# Mutating a minibinder against a DUF3848 domain-containing protein

Target, a DUF3848 domain-containing protein from Bacillota: MSLFCLKRRMKIKNSKEQLKQKLDEKISKEYEDYKEEILKKGPDEVFREAYKISALYDIAEYIYQTSFSVPEMHLFLKETCLLESLYQEWLEIDDSRMEEIGNMVNEYKDYLKKTEKLIWRNER

Starting binder: MREEIAEMYERLLKRYEGNPEYEYVAAVLRMSYDQFLKNPDASDDEIIRNFKIVLKVVMFLLGDR

This is the structural model for those sequences.
């Protein structure tokens, strides 16, 4: 394997890893922003939102543990409030388990693909 | 099952109640205990599910303190 082929391999690997790092940082920042907001409201509000806190934790853990394609990560990175959008999809599922989290994320991914196609068509 | 979860709540409350450093943790634990374990209409499944939820809330709160 030539030195040029090795350098190209390393560059592609780093780019995908860099996108995944950005996605994880986006999710972590959105979770921490939510935490800062809820902590200002007092312990009664924290208790009232206990279900959401638990669900956002599970969604974030799924994202951290999952490898996405480069196009999929670009779609997610364009979302202003990705974690909140995934939570709204979560609410449409009867049971919040790790396997069903995967199905929910895939369904929202498909929704984003449809929405991008509509936006791209209109921009022409 | 109810008794085992009640013991876990009581251990957590003993650890955190009365310590101002852990005000939110203690408050959430007390509200969850009062709402689910003191409620005779709560099913065992509801109690188990809400105990798992409250533990994640406690971890959420402790990670920021």
């Amino acid at each position: 394997m030539s030195l040029f082929c090795l350098k190209r391999r390393m560059k592609i690997k780093n780019s995908k890893e860099q996108l995944k790092q950005k996605l994880d940082e986006k999710i972590s920042k959105e979770y921490e922003d939510y935490k800062e907001e809820i902590l200002k409201k007092g312990p009664d509000e924290v208790f009232r939102e206990a279900y959401k806190i638990s669900a956002l934790y599970d969604i974030a853990e799924y994202i951290y543990q999952t490898s996405f394609s480069v196009p999929e990560m670009h779609l997610f990175l364009k979302e202003t409030c990705l974690l909140e959008s995934l939570y709204q999809e979560w609410l449409e599922i009867d049971d919040s388990r790790m396997e069903e989290i995967g199905n929910m994320v895939n369904e929202y991914k498909d929704y984003l693909k449809k929405t991008e196609k509509l936006i791209w068509r209109n921009e022409r | 099952m109810r008794e085992e979860i009640a013991e876990m709540y009581e251990r957590l409350l003993k650890r955190y109640e009365g310590n101002p450093e852990y005000e939110y943790v203690a408050a959430v634990l007390r509200m969850s205990y009062d709402q689910f374990l003191k409620n005779p209409d709560a099913s065992d499944d509801e109690i188990i599910r809400n105990f798992k939820i409250v533990l994640k809330v406690v971890m959420f709160l402790l990670g920021d303190r």

All structures here were modelled, so every effect on binding is a prediction and not a measurement.

1. The first mutant combined V28A and K56R. Binder V28 had rested on target V46 and F47, while binder K56 lay against target S54 and Y57 and formed a salt bridge with D58. After these mutations, the binder was predicted to hold on far more loosely than the incumbent, the starting design. No reliable pose emerged. Arginine kept the positive charge, so lost hydrophobic bulk at 28 was a plausible cause, though untested alone.

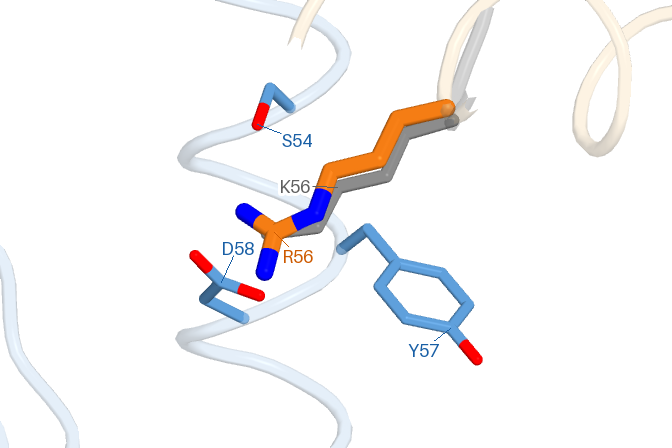
Binder K56R beside target S54, Y57 and D58, with the old side chain gray, the new one orange and target residues blue. Only one of the repeated predictions is pictured each time, with dashes for its possible hydrogen bonds; the text follows the consensus of the predictions, so the two can differ.

2. Next came L61R and D64Y. Binder L61 had touched target V46, and D64, in a loop, had no lasting partner. With this pair, the modelled binder held the target much less firmly, and its placement was uncertain. A charged arginine would probably have been a poor neighbor for valine.

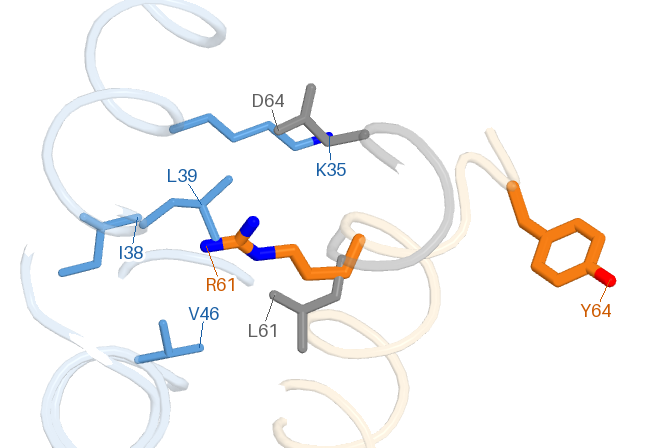
Binder L61R and D64Y with target K35, I38, L39 and V46.

3. Y24F was paired with V57A. Binder Y24 had hydrogen-bonded to the backbone of target L39 and lain across L39, G42, P43 and V46, while binder V57 met target A50 and I53. This mutant was predicted to engage the target far less strongly than the incumbent did. It could not be placed dependably. Losing the hydroxyl, shrinking the valine, or both may have been responsible.

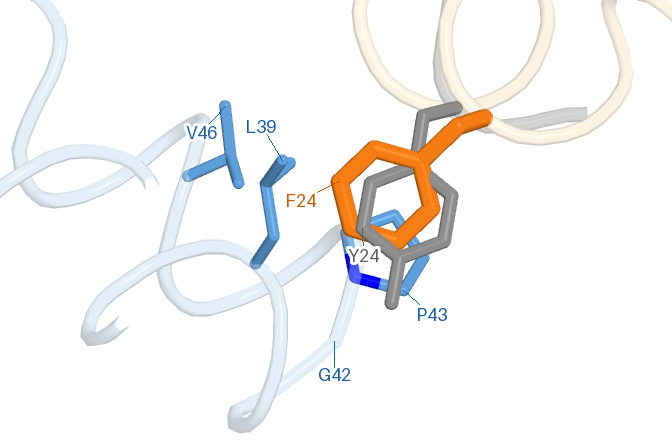
Binder Y24F with target L39, G42, P43 and V46.

4. A27G and I53V each removed one carbon. Binder A27 had sat against target P43, and binder I53 against target A50, Y51 and S54. What they produced was weaker predicted binding, with an uncertain pose. Both trimmed nonpolar surface, and glycine may also have destabilized the binder's second helix.

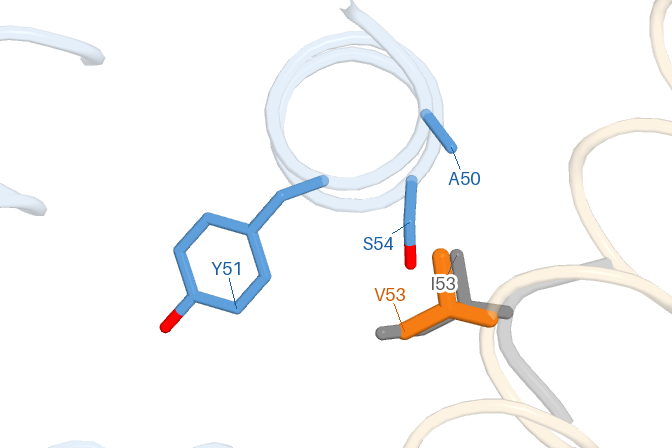
Binder I53V with target A50, Y51 and S54.

5. Y24E and K56L replaced the binder's ring over target L39 and P43 and its lysine beside target D58. Afterwards, the binder was expected to hold on far more loosely than the incumbent. The model settled on no clear arrangement. Glutamate would have brought charge to a largely nonpolar patch, and leucine could not form the salt bridge.

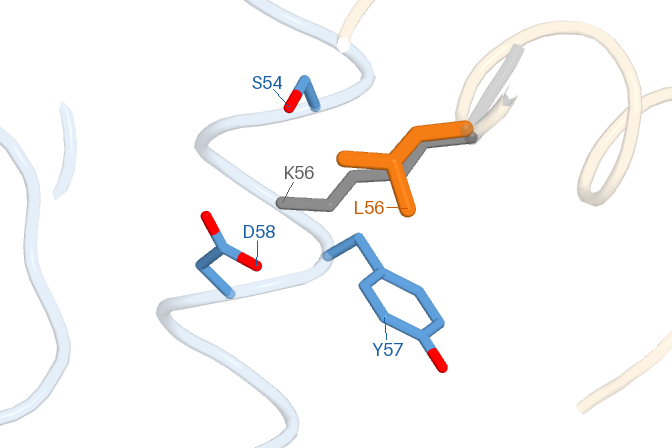
Binder K56L with target S54, Y57 and D58.

6. V28L and I53T altered the binder residues facing target V46 and F47 and target A50, Y51 and S54, respectively. With them, the binder held the target much less firmly in the prediction, and no trustworthy pose appeared. Leucine may have crowded its site, or the smaller, polar threonine may have covered its patch poorly.

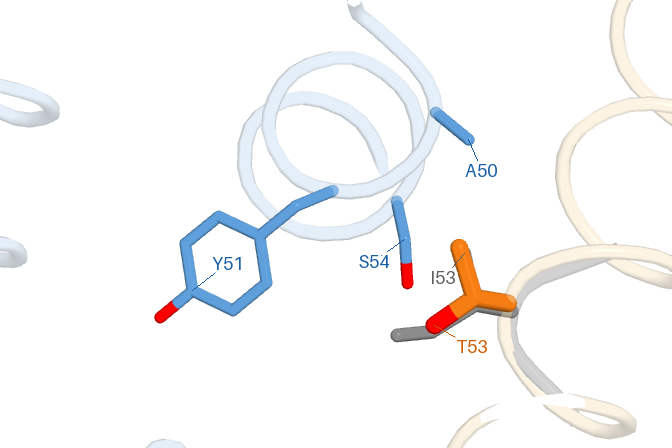
Binder I53T with target A50, Y51 and S54.

7. Y24W came with F60I. Binder Y24 had lain over target L39 through V46, and binder F60 had touched target Y31, Y34, K35, I38 and I53, with a backbone hydrogen bond to K35. The mutant was predicted to engage the target more strongly than the incumbent did, and replaced it. The binder shifted, setting W24 on target P43 and I60 on target Y31 and Y57. Binder V28 traded target F47 for P43, binder I53 left target S54, and binder L61 reached target K35 and L39. Both mutated residues touched less than before, so the gain perhaps came from how the whole binder sat.

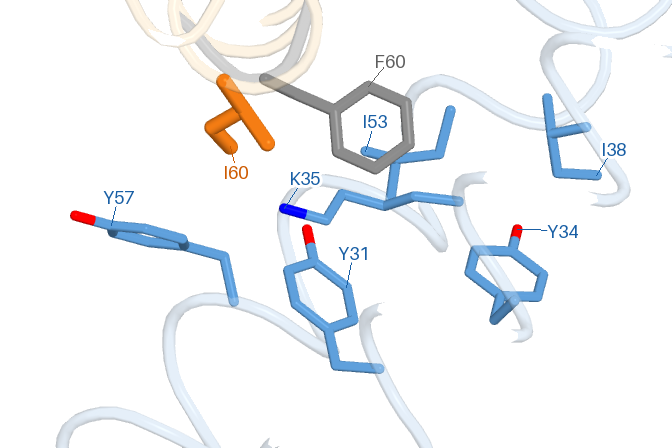
Binder F60I with target Y31, Y34, K35, I38, I53 and Y57.

8. S32A accompanied the reversal I60F. Binder S32 had touched target F47, and I60 had met target Y31 and Y57. The result was weaker computed binding. A32 only grazed F47, and F60 recovered most of its earlier contacts. Binder W24 and I53 gained contacts too, but binder V28 lost target P43 and binder L61 lost target K35 and L39. The large ring may have kept L61 from those partners, although S32A could also have contributed.

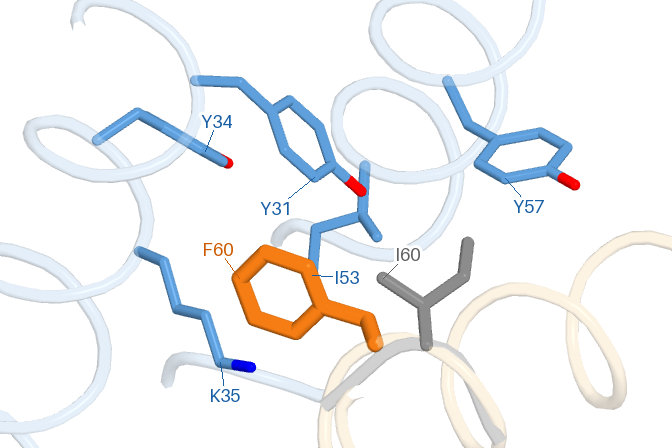
Binder I60F with target Y31, Y34, K35, I53 and Y57.

9. M31L and S32E changed adjacent binder residues. M31 had spanned target P43, D44 and F47, and S32 had touched F47. After the change, the binder was predicted to hold on far more loosely than the incumbent, with no dependable pose. Branched leucine may have lacked methionine's reach, and glutamate may have been unwelcome beside an aromatic ring and near the acidic D44.

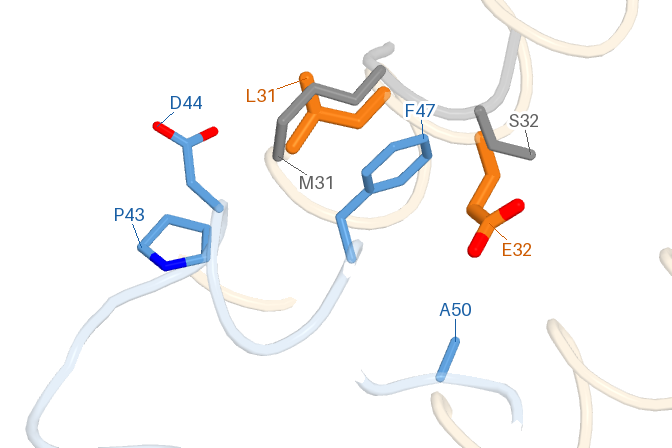
Binder M31L and S32E with target P43, D44, F47 and A50.

10. V28W and I53W introduced two tryptophans. Binder V28 had contacted target P43 and V46, and binder I53 target A50 and Y51. With both, the modelled binder held the target much less firmly and could not be positioned with confidence. The rings were probably too bulky for such closely fitted sites.

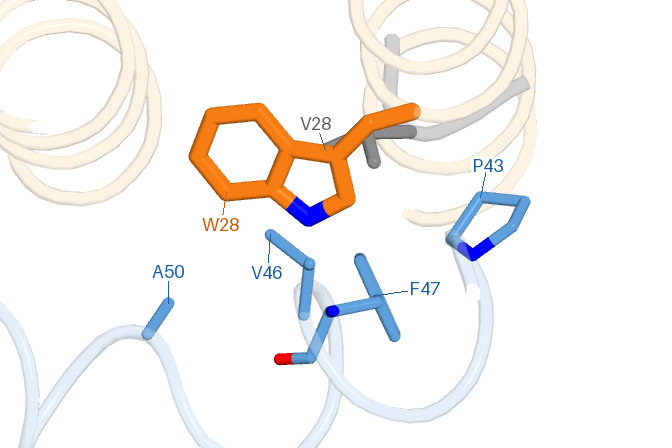
Binder V28W with target P43, V46, F47 and A50.

11. K52N and R65L changed two binder residues that had made no consistent contact with the target. This mutant was computed to engage the target more strongly than the incumbent did, and both mutations were carried forward. N52 still had no partner, but L65, at the chain's end, lay against target Y57. That new hydrophobic contact was a likely explanation, though an indirect effect of N52 remained possible.

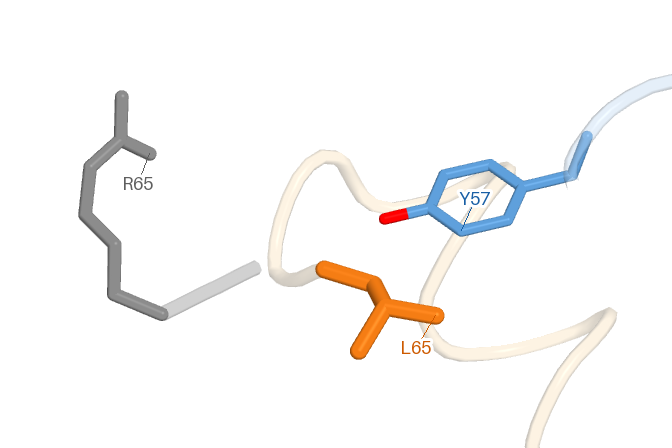
Binder R65L with target Y57.

12. M1V and D45A also involved binder residues without regular target partners. What they produced was much weaker predicted binding. The binder moved: A45 met target M104, V1 brushed target Y108 and Y111, and binder E4, I5 and M8 reached Y111, E4 through a hydrogen bond. The contacts did not explain why such remote mutations moved it.

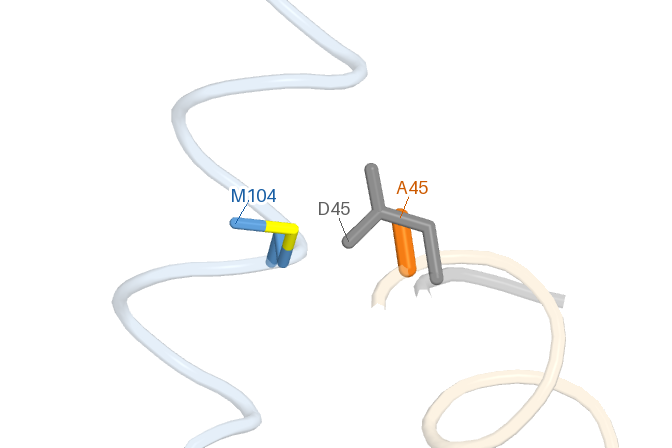
Binder D45A with target M104.

13. F36L was combined with S43P. Binder F36 had only skimmed target F47, and S43 lay in a loop with no stable target contact. After these mutations, the binder was expected to hold on far more loosely than the incumbent. Neither new residue engaged the target, and the pose moved, bringing binder M1 to target Y108 and binder I5 and M8 to Y111. A change in the binder's own packing or loop shape was a possible cause.

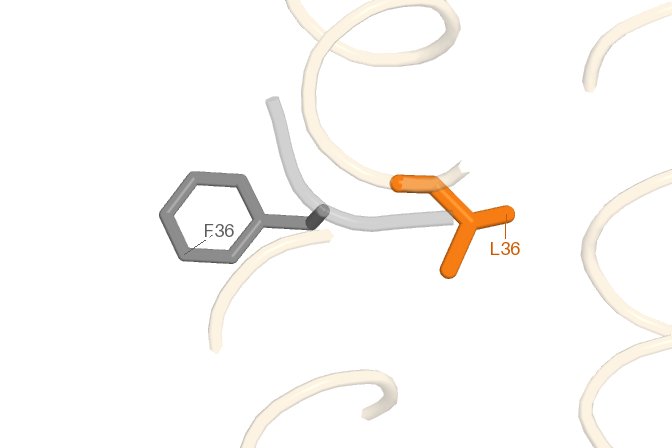
Binder F36L, with no target residue near enough to be drawn.

14. V54I and D64E each added one carbon. Binder V54 had just brushed target F47, and D64 had no steady partner. With them, the binder held the target more firmly in the prediction, and this mutant became the incumbent. I54 now packed against F47, while E64 remained free. The longer side chain probably closed a small gap beside the ring, although it was never tried alone.

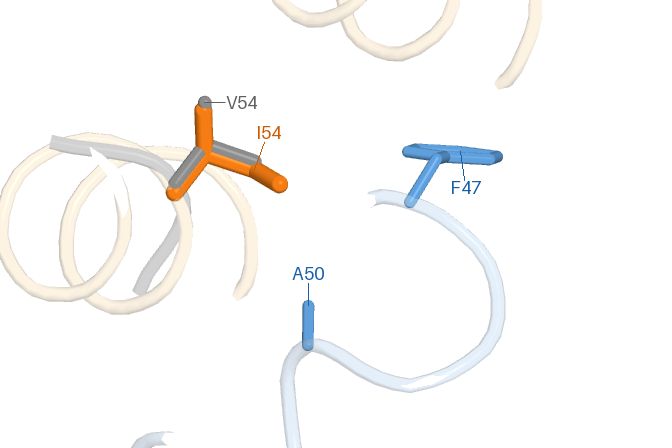
Binder V54I with target F47 and A50.

15. I53Y came with K56A. Binder I53 had touched target A50. Binder K56 had hydrogen-bonded to target S54, lain along Y57 and paired with D58. The mutant was predicted to engage the target far less strongly than the incumbent did. Y53 hydrogen-bonded to the backbone of target A50 and Y51, but A56 had no lasting contact. Binder S32 lost target F47, and binder L61 replaced I60 against target I53. The new bonds apparently could not offset the missing lysine, or tyrosine's bulk was itself costly.

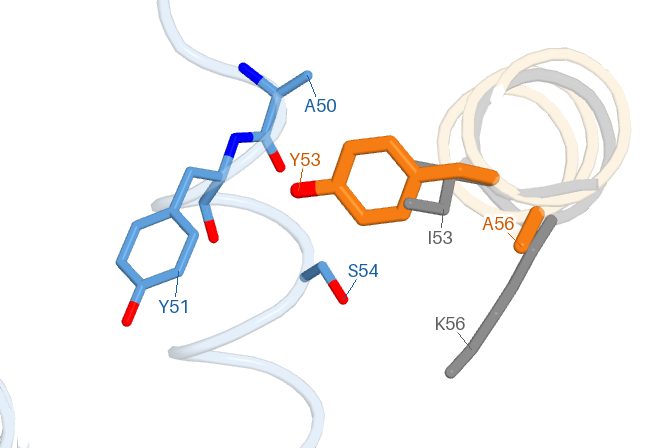
Binder I53Y and K56A with target A50, Y51 and S54.

16. F36L and I60F returned in a new pairing. Binder F36 had skimmed target F47, and I60 had met target Y31, I53 and Y57. The outcome was weaker modelled binding. L36 made no contact, and F60 left Y57 while adding target K35, I38 and L39. As the pose shifted, binder W24 and I53 gained contacts, but binder V28 lost target P43 and V46, and binder M31 lost target D44. As in mutant 8, the ring may have unseated other residues, though F36L confounded the comparison.

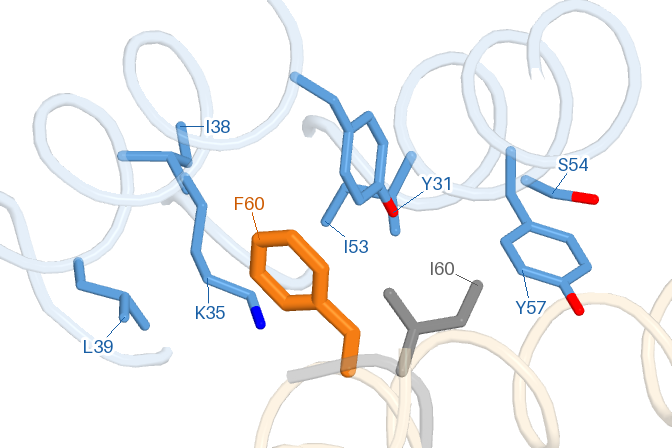
Binder I60F with target Y31, K35, I38, L39, I53, S54 and Y57.

17. F36K and I60K put lysines at the same binder positions, one near target F47 and the other among target Y31, I53 and Y57. Afterwards, the binder was predicted to hold on far more loosely than the incumbent. No convincing pose was found. Charges probably suited these nonpolar surroundings poorly, and target K35 may have repelled K60.

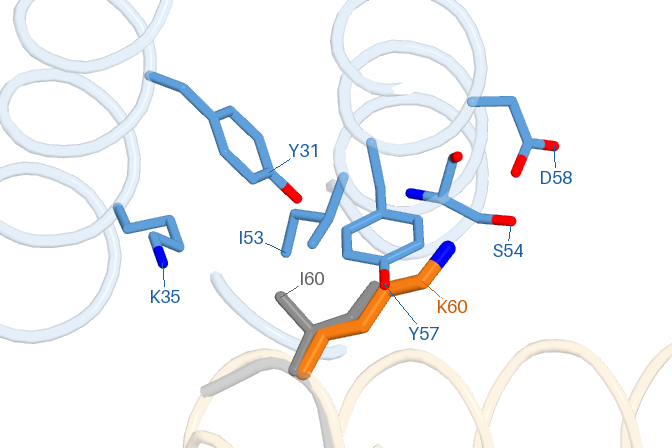
Binder I60K with target Y31, K35, I53, S54, Y57 and D58.

18. The reversal W24Y was joined to S32A. Binder W24 had rested on target L39 and P43, and S32 on target F47. With this pair, the modelled binder held the target less firmly. A32 kept its contact, and Y24 hydrogen-bonded to the backbone of target L39 and G42. However, the binder shifted, so that I60 lost target Y31 and I53, and L61 lost target K35. Local hydrogen bonds may have come at the expense of packing elsewhere.

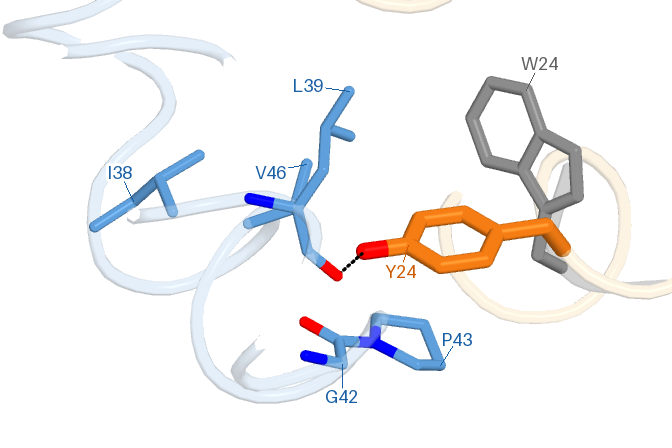
Binder W24Y with target I38, L39, G42, P43 and V46.

19. V57S and L65A shortened or polarized two binder contacts. V57 had met target A50 and I53, and L65 target Y57. This mutant was computed to engage the target less strongly than the incumbent did. Both positions kept their partners, S57 hydrogen-bonded to the backbone of A50, and a shift brought binder K56 to target Y111. The smaller side chains probably buried less hydrophobic surface.

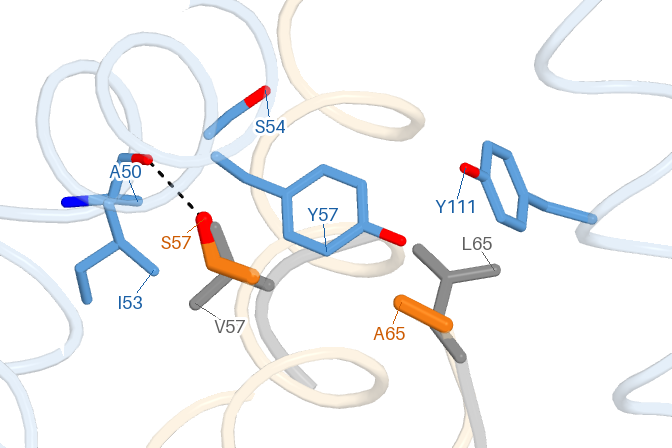
Binder V57S and L65A with target A50, I53, S54, Y57 and Y111.

The best design overall was mutant 14, carrying Y24W, K52N, V54I, F60I, D64E and R65L. It was predicted to bind far better than the start, and its interface was modelled with confidence.

Final binder: MREEIAEMYERLLKRYEGNPEYEWVAAVLRMSYDQFLKNPDASDDEIIRNFNIILKVVMILLGEL

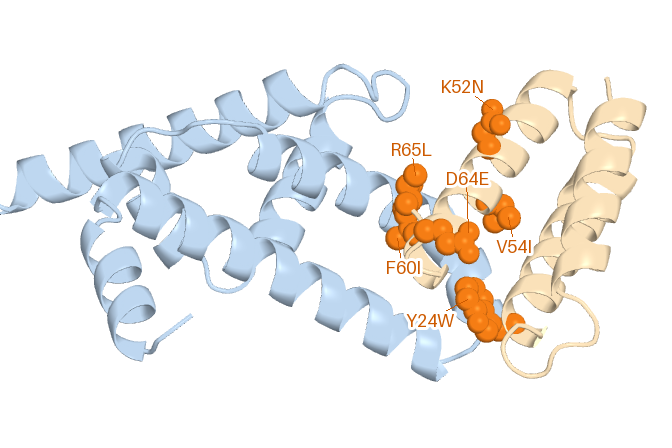
The final complex, with the target pale blue, the binder pale orange and side chains that differ from the start as orange spheres.

The predictions favored a closely fitted, mostly hydrophobic surface on the binder's second and third helices, although paired mutations left each single preference an inference. On the second helix, they favored W24 over target L39 and P43, compact A27 and V28 around target P43 and V46, and flexible M31, with S32 and Q35, against target F47.

On the third helix, they favored medium aliphatic side chains: binder I53 and V57 at target A50, I54 at target F47, I60 among target Y31, I53 and Y57, and L61 against target K35, L39 and V46. The terminal L65 added cover for target Y57. The main polar feature to keep was binder K56, with its bonds to target S54 and D58.

The predictions disfavored charges at binder positions 24, 32, 36, 60 and 61, large rings at 28, 53 and 60, and trimming the nonpolar contacts. Extra hydrogen bonds did not make up for lost packing, and every mutant that drifted toward target Y111 had weaker predicted binding.